Client: The target is a MerR family transcriptional regulator from Streptococcus: MSEKYSTGDLAKEAGVTVRTVQYYDKRGILSPSELSEGGRRVYSIADLEKLRQIIYLRDLDFSIPNL

The starting nanobody, numbered sequentially like the target, is: QVQLQESGGGLVQAGGSLRLSCAASGNISRGYVMGWYRQAPGKERELVASILSNGLTNYADSVKGRFTISRDNAKNTVYLQMNSLKPEDTAVYYCAAIRLLRGAEIDPDGDDYDYWGQGTQVTVSS

Predicted structure:
């Protein structure tokens, strides 16, 4: 798996906003596989698979009130 | 509301092991990630490890291969097994429950969706 995604590409592929991806990175929930020479986040296909699992869990909880 | 209580910290010699526990007082929904963060004196708080309700984990590079996060959903408890401890691991360790938000869900009323424990001290002597 050598496909690489920018933050924007990852968000588009997963059907979420860039803001969502940035939030998960900031919180240590989903970390990029590497940083480019310019310091941009670079995500792998494995990161996309992780993000899809995160979204699934998030959306299951969305129909449930606060804890 | 949820309250988080850490335990298991203490003093240990380099190369030793500790197991931290974090018990939650209420149900943590599947839309939360549980994690351990640490803060050493004069440094910023940093991620150590996180775990989703389905068991998917994330680790800081500095602890990979030495620390293992796990959870027992029936006991509402998250564990951090810390092996091969180094003096650099000395810090206050905090348990946290962080809500998996959509980007537009920030509440303008200022509600805090995150829950944090009070921290437990881990000291690794050489």
């Amino acid at each position: 798996m050598s496909e690489k995604y920018s933050t924007g590409d990852l968000a588009k592929e997963a059907g979420v906003t860039v803001r969502t991806v940035q939030y998960y990175d900031k919180r240590g929930i989903l970390s990029p596989s590497e940083l480019s020479e310019g310091g941009r986040r670079v995500y792998s296909i494995a990161d996309l698979e992780k993000l899809r699992q995160i979204i699934y869990l998030r959306d299951l909880d969305f129909s449930i009130p606060n804890l | 509301q949820v309250q988080l209580q850490e335990s298991g910290g203490g003093l240990v010699q380099a190369g030793g092991s500790l197991r931290l526990s974090c018990a939650a007082s209420g149900n943590i929904s599947r839309g939360y990630v549980m994690g351990w963060y640490r803060q050493a004196p004069g440094k910023e708080r940093e991620l150590v490890a996180s775990i989703l309700s389905n068991g998917l984990t994330n680790y800081a590079d500095s602890v990979k291969g030495r620390f293992t996060i796990s959870r027992d959903n029936a006991k509402n408890t998250v564990y951090l097994q810390m092996n091969s401890l180094k003096p650099e691991d000395t810090a206050v360790y905090y348990c946290a429950a962080i809500r998996l938000l959509r980007g537009a869900e920030i509440d303008p009323d200022g509600d805090d969706y995150d829950y944090w424990g009070q921290g437990t001290q881990v000291t690794v002597s050489s």

Consultant: Every structure and outcome here is a computed prediction about the interface, not a measurement.

Client: What does L56→F + I98→T + Y115→N do to the binder?

Consultant: L56 lies against target K50 and Q53, I98 meets target R27, and Y115 has no steady partner. The design ranks worse, with no reliable placement. Lost nonpolar contact may contribute, but the mutations cannot be separated.

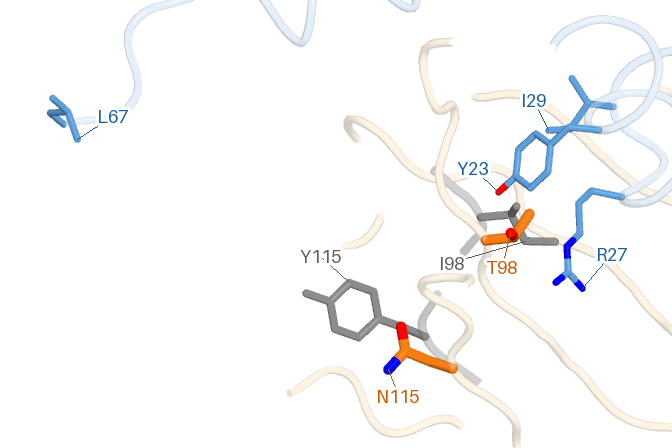
I98→T + Y115→N near target Y23, R27, I29 and L67, with old side chains gray, new ones orange and target residues blue. Dashes in these pictures mark polar contacts in a single prediction; a bond that most other predictions lack is treated as absent in the text.

Client: And S50→L + G103→A + D114→F?

Consultant: S50 hydrogen-bonds to target G28's backbone, G103's backbone bonds to target R19 and T20, and D114 forms a salt bridge with target R27. The ranking hardly moves, so the incumbent stays. Packing against target G28, I29, T17 and R27 perhaps offsets the lost polar bonds.

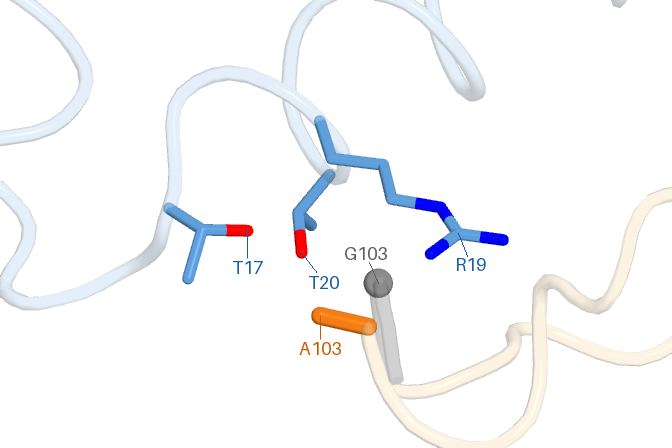
G103→A beside target T17, R19 and T20.

Client: What about R30→S + G110→N?

Consultant: R30, in CDR1, grazes target L57, L60, D61 and I64; G110 has no stable contact. This is expected to help and becomes the incumbent. S30 rests against target L57 and hydrogen-bonds to its backbone, probably because a short side chain fits closer. N110 finds no partner.

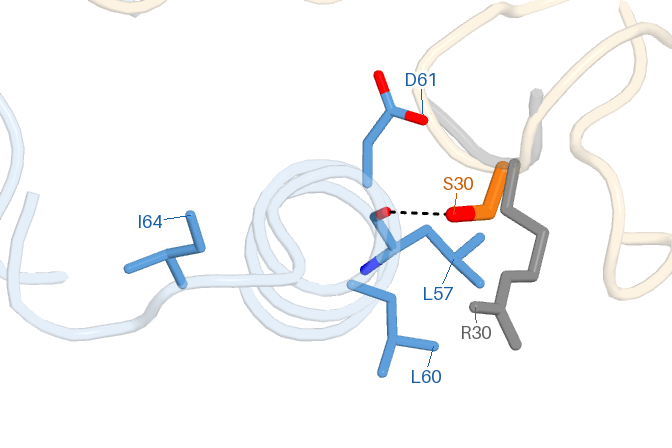
R30→S beside target L57, L60, D61 and I64.

Client: N54→W + L100→F?

Consultant: N54 hydrogen-bonds to target Q53 and touches target L57, while L100 nestles among target I29, I54 and R58. The pair ranks far worse. No dependable pose emerges; either ring might crowd this largely hydrophobic patch.

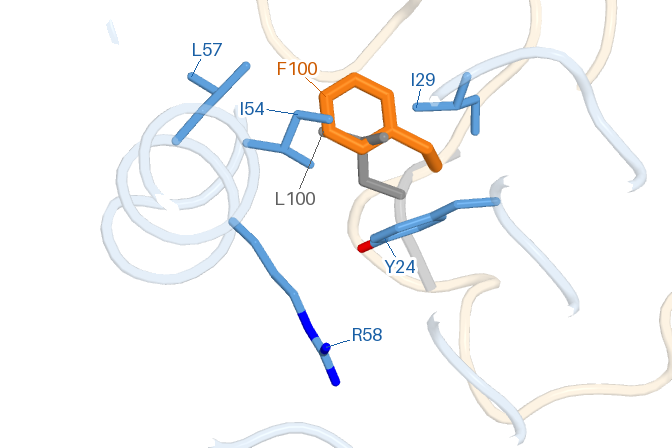
L100→F among target Y24, I29, I54, L57 and R58.

Client: How does G31→L + S50→L fare?

Consultant: G31 skims target L57, R58 and D61, and S50 bonds to target G28. It ranks about level and is not kept. L31 reaches target R58 and D61, and L50 covers target G28 and I29, but the added contact brings no net gain.

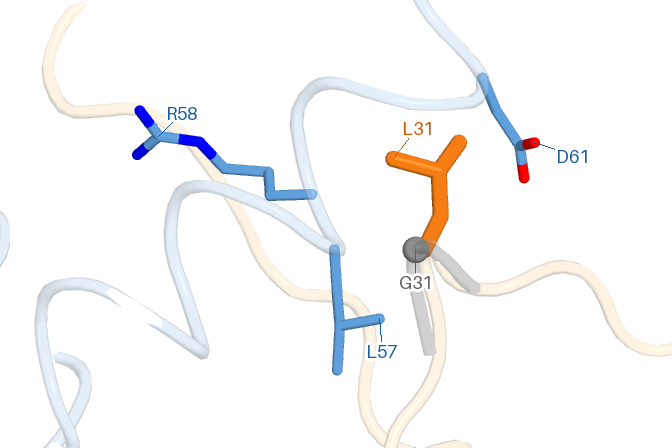
G31→L beside target L57, R58 and D61.

Client: V33→A + A104→D?

Consultant: V33 touches target I29, while A104 lacks a regular partner. This is predicted to impair binding severely. Without a trustworthy pose, either reduced packing or the new charge could be responsible.

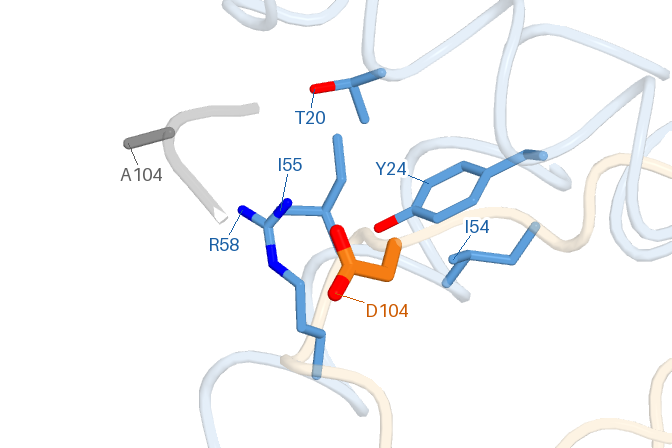
A104→D laid onto the incumbent's pose, with target T20, Y24, I54, I55 and R58.

Client: And A104→P + P108→S + D109→P?

Consultant: Of these CDR3 residues, only P108 even brushes the target, at R19. The design ranks worse. None of the replacements engages, and binder I106 loses its hold on target R19, suggesting that moving prolines reshapes the loop.

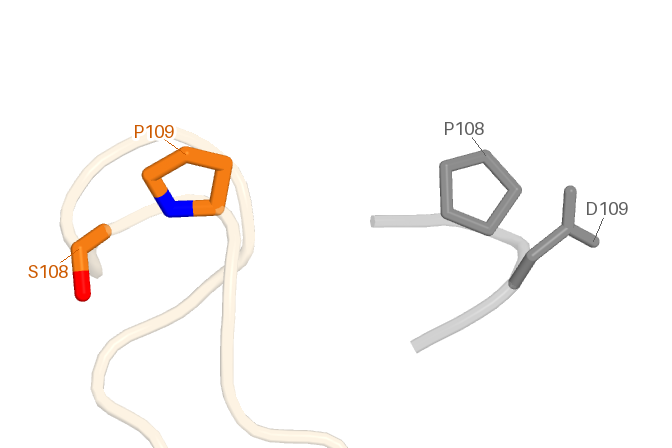
P108→S + D109→P, with the old binder laid onto the new pose and no target residue close enough to draw.

Client: V33→A + G103→T + A104→P?

Consultant: V33 meets target I29, G103's backbone bonds to target T20, and A104 is unengaged. This ranks better, and all three carry forward. A33 still reaches target I29, T103 meets target L67, and P104 meets target T17. Binder I98, L100 and P108 gain contacts while I106 leaves target R19, so a stiffer CDR3 may settle differently. With A33 tolerated here, aspartate 104 looks the likelier cause of that earlier drop.

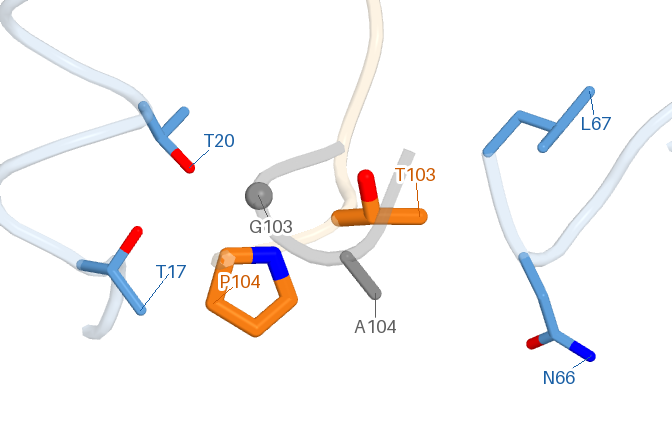
G103→T + A104→P near target T17, T20, N66 and L67.

Client: What happens with L52→W + L100→E?

Consultant: L52 leans on target I54 and L57, and L100 on target Y24, I29, I54 and R58. The mutations are expected to hurt badly. No convincing complex forms, plausibly because bulk and charge intrude on a nonpolar surface.

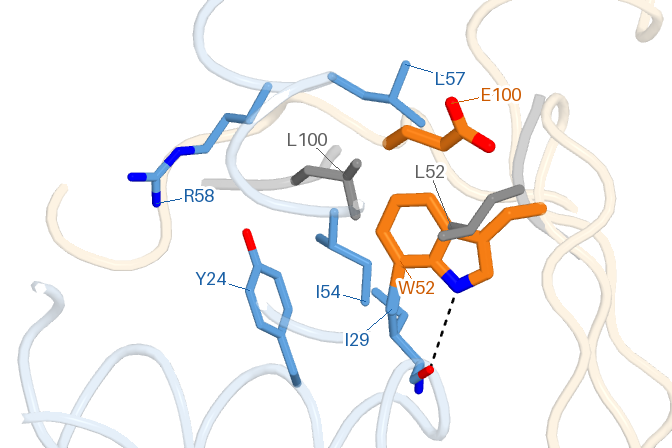
L52→W + L100→E with target Y24, I29, I54, L57 and R58.

Client: L52→I + L101→F + E105→Y?

Consultant: L52 covers target I54 and L57; L101 touches target Y23 and bonds through its backbone to target Y24; E105 grazes target R19. The result ranks worse. I52 and F101 keep those partners and Y105 has none, so the contacts explain little.

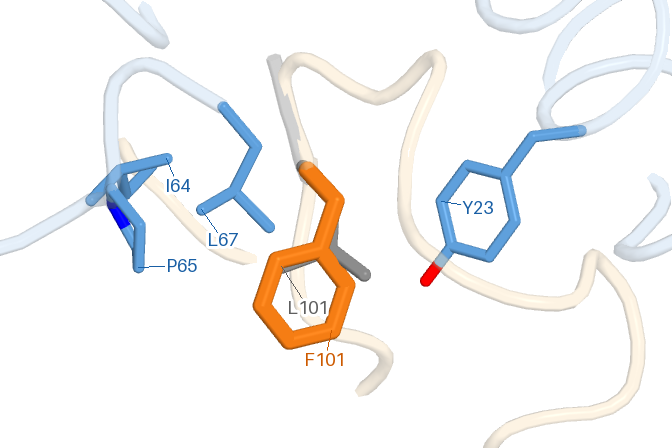
L101→F near target Y23, I64, P65 and L67.

Client: How about S30→R + N110→L?

Consultant: S30 bonds to target L57's backbone, and N110's backbone now bonds to target R27. The prediction is impaired binding. R30 makes only glancing contact, and L110 lies against target Y23. Losing both hydrogen bonds is a likely cause, though neither is isolated.

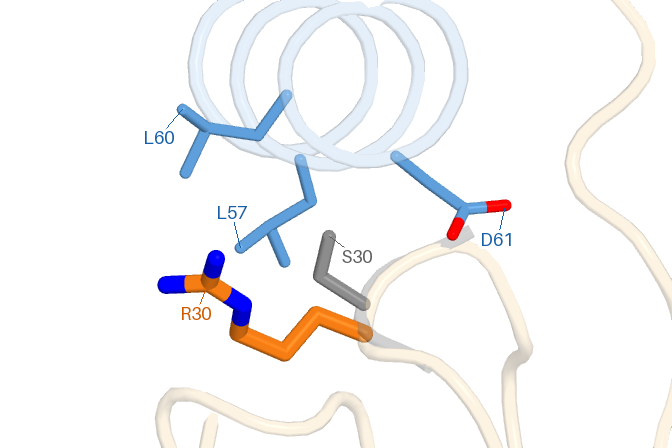
S30→R beside target L57, L60 and D61.

Client: G31→A + L52→G + L100→K?

Consultant: G31 skims target L57, R58 and D61, while both leucines cover the patch around target I54. This ranks far worse and has no credible placement. Glycine removes a side chain and lysine adds charge near target R58, either of which could undo the packing.

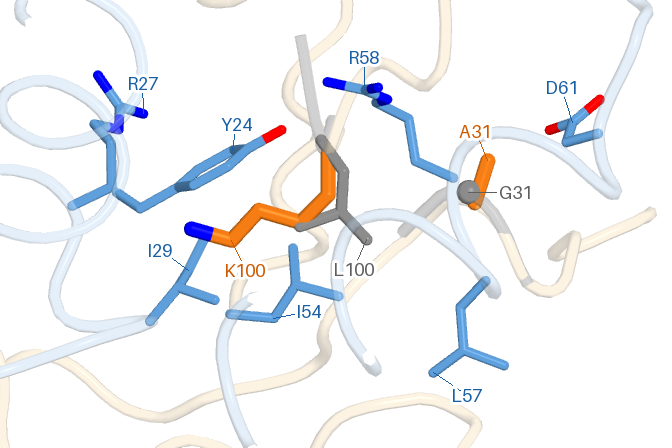
L100→K + G31→A laid onto the incumbent's pose, with target residues including Y24, I29, I54 and R58.

Client: I106→L + D114→E?

Consultant: I106 now touches target Y23, and D114 pairs with target R27. The change is expected to hurt. E114 keeps the salt bridge, but L106 disengages, and binder P108 and D109 lose target K26. Side-chain shape may matter even when chemistry is conserved.

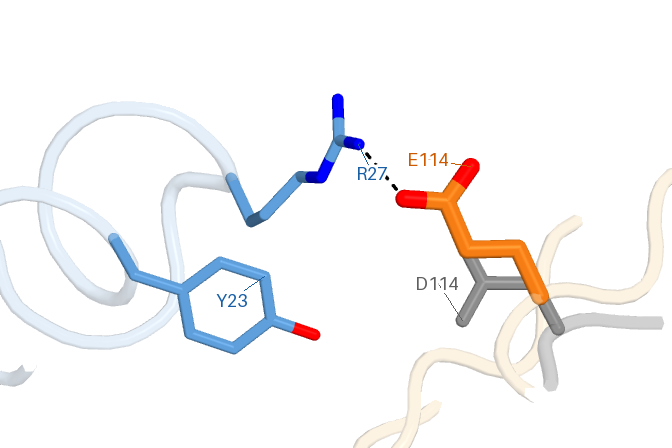
D114→E beside target Y23 and R27.

Client: And L52→Y + L100→V + R102→F?

Consultant: Both leucines meet target I54. R102 forms a salt bridge with target D59 and contacts target P65 and L67, despite lying near the like-charged target R58. Predicted binding is greatly impaired. The pose is uncertain; disturbed packing and the lost charge pair are both plausible reasons.

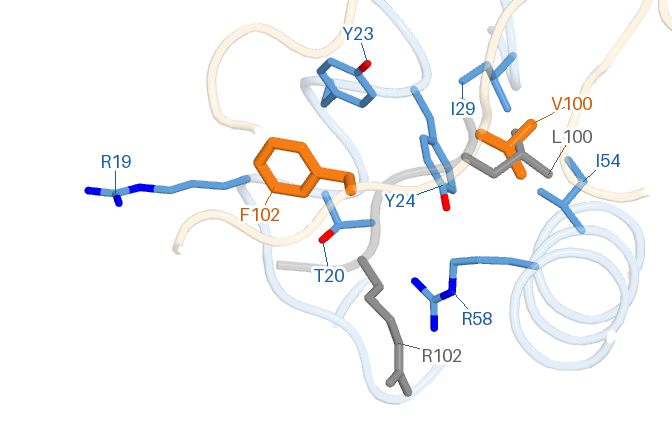
R102→F + L100→V with target residues including T20, Y24, I54 and R58.

Client: S50→Y + T57→R?

Consultant: S50 bonds to target G28's backbone, and T57 brushes target K50. It ranks worse. Y50 bonds to target I29's backbone instead, and R57 finds no partner. Binder A33, L52 and N58 lose contacts with target I29, I54 and G28 respectively, as though the ring displaces its neighbours.

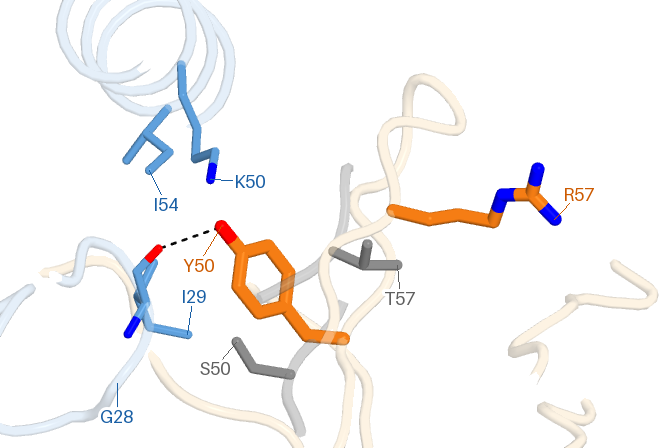
S50→Y + T57→R near target G28, I29, K50 and I54.

Client: What of N54→Y + I98→Y?

Consultant: N54 engages target Q53 and L57, and I98 sits against target R27 and I29. This is expected to hurt considerably. No reliable arrangement appears; one or both sites may lack room for a ring.

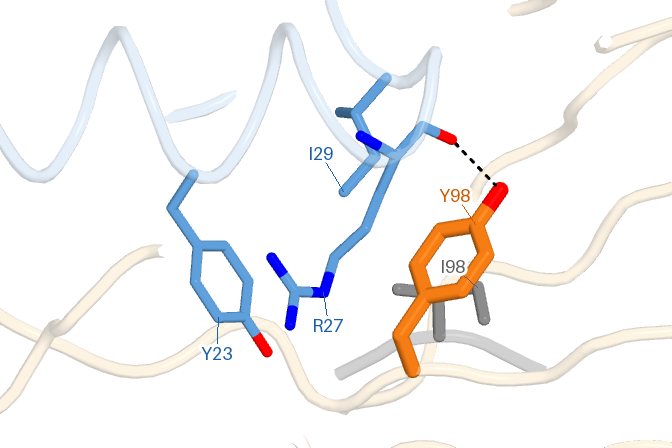
I98→Y beside target Y23, R27 and I29.

Client: R99→Y + E105→D?

Consultant: R99 pairs with target D61 and bonds through its backbone to target Y23; E105 skims target R19. The design ranks worse. The backbone bond and light touch survive, making the lost salt bridge the likeliest reason.

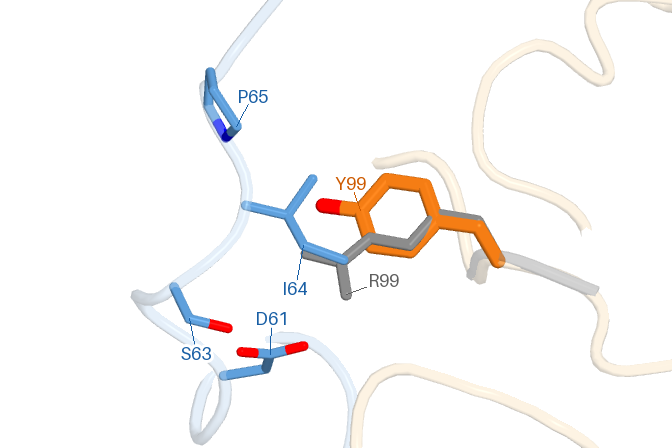
R99→Y near target D61, S63, I64 and P65.

Client: S53→V + P108→S?

Consultant: S53 grazes target L57, and P108 rests on target K26. This is predicted to improve binding and becomes the incumbent. V53 remains peripheral and S108 has no steady partner. Binder I106 and N110 gain contact with target R19 and Y23, while binder D109 loses its salt bridge to target K26, so the benefit may be indirect.

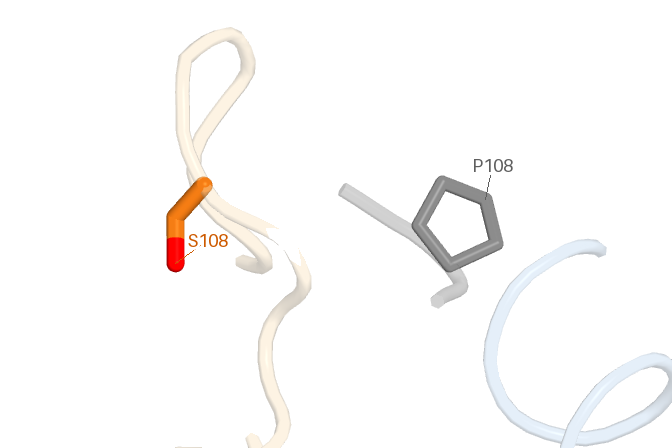
P108→S, with the old binder laid onto the new pose and no target residue close enough to draw.

Client: Which design is best overall?

Consultant: That incumbent, carrying R30→S + V33→A + S53→V + G103→T + A104→P + P108→S + G110→N. It ranks far better than the start, with a moderately confident predicted interface: QVQLQESGGGLVQAGGSLRLSCAASGNISSGYAMGWYRQAPGKERELVASILVNGLTNYADSVKGRFTISRDNAKNTVYLQMNSLKPEDTAVYYCAAIRLLRTPEIDSDNDDYDYWGQGTQVTVSS

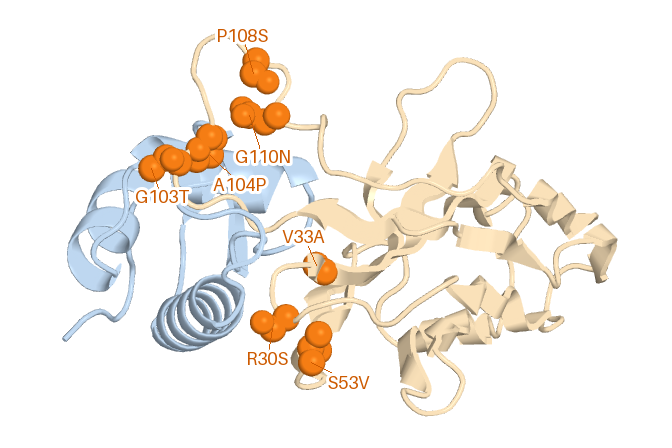
The final complex, with the target pale blue, the binder pale orange and mutated side chains as orange spheres.

Client: What does this target want from a binder?

Consultant: The predictions favor medium aliphatic side chains, binder L52, I98 and L100, over the target surface formed by Y24, I29, I54 and L57. Around that patch they favor small, polar S30 bonding to target L57's backbone, N54 bonding to target Q53, and R99 and R102 pairing with target D61 and D59. Binder D114 pairs with target R27, though that bridge seems replaceable. In CDR3, T103 with P104 is favored alongside CDR1's A33.

They disfavor designs with aromatic rings at binder positions 50, 52, 54, 98 or 100, charge at 100, or aspartate at 104. Because these mutations come in combinations, each single-position preference remains an inference.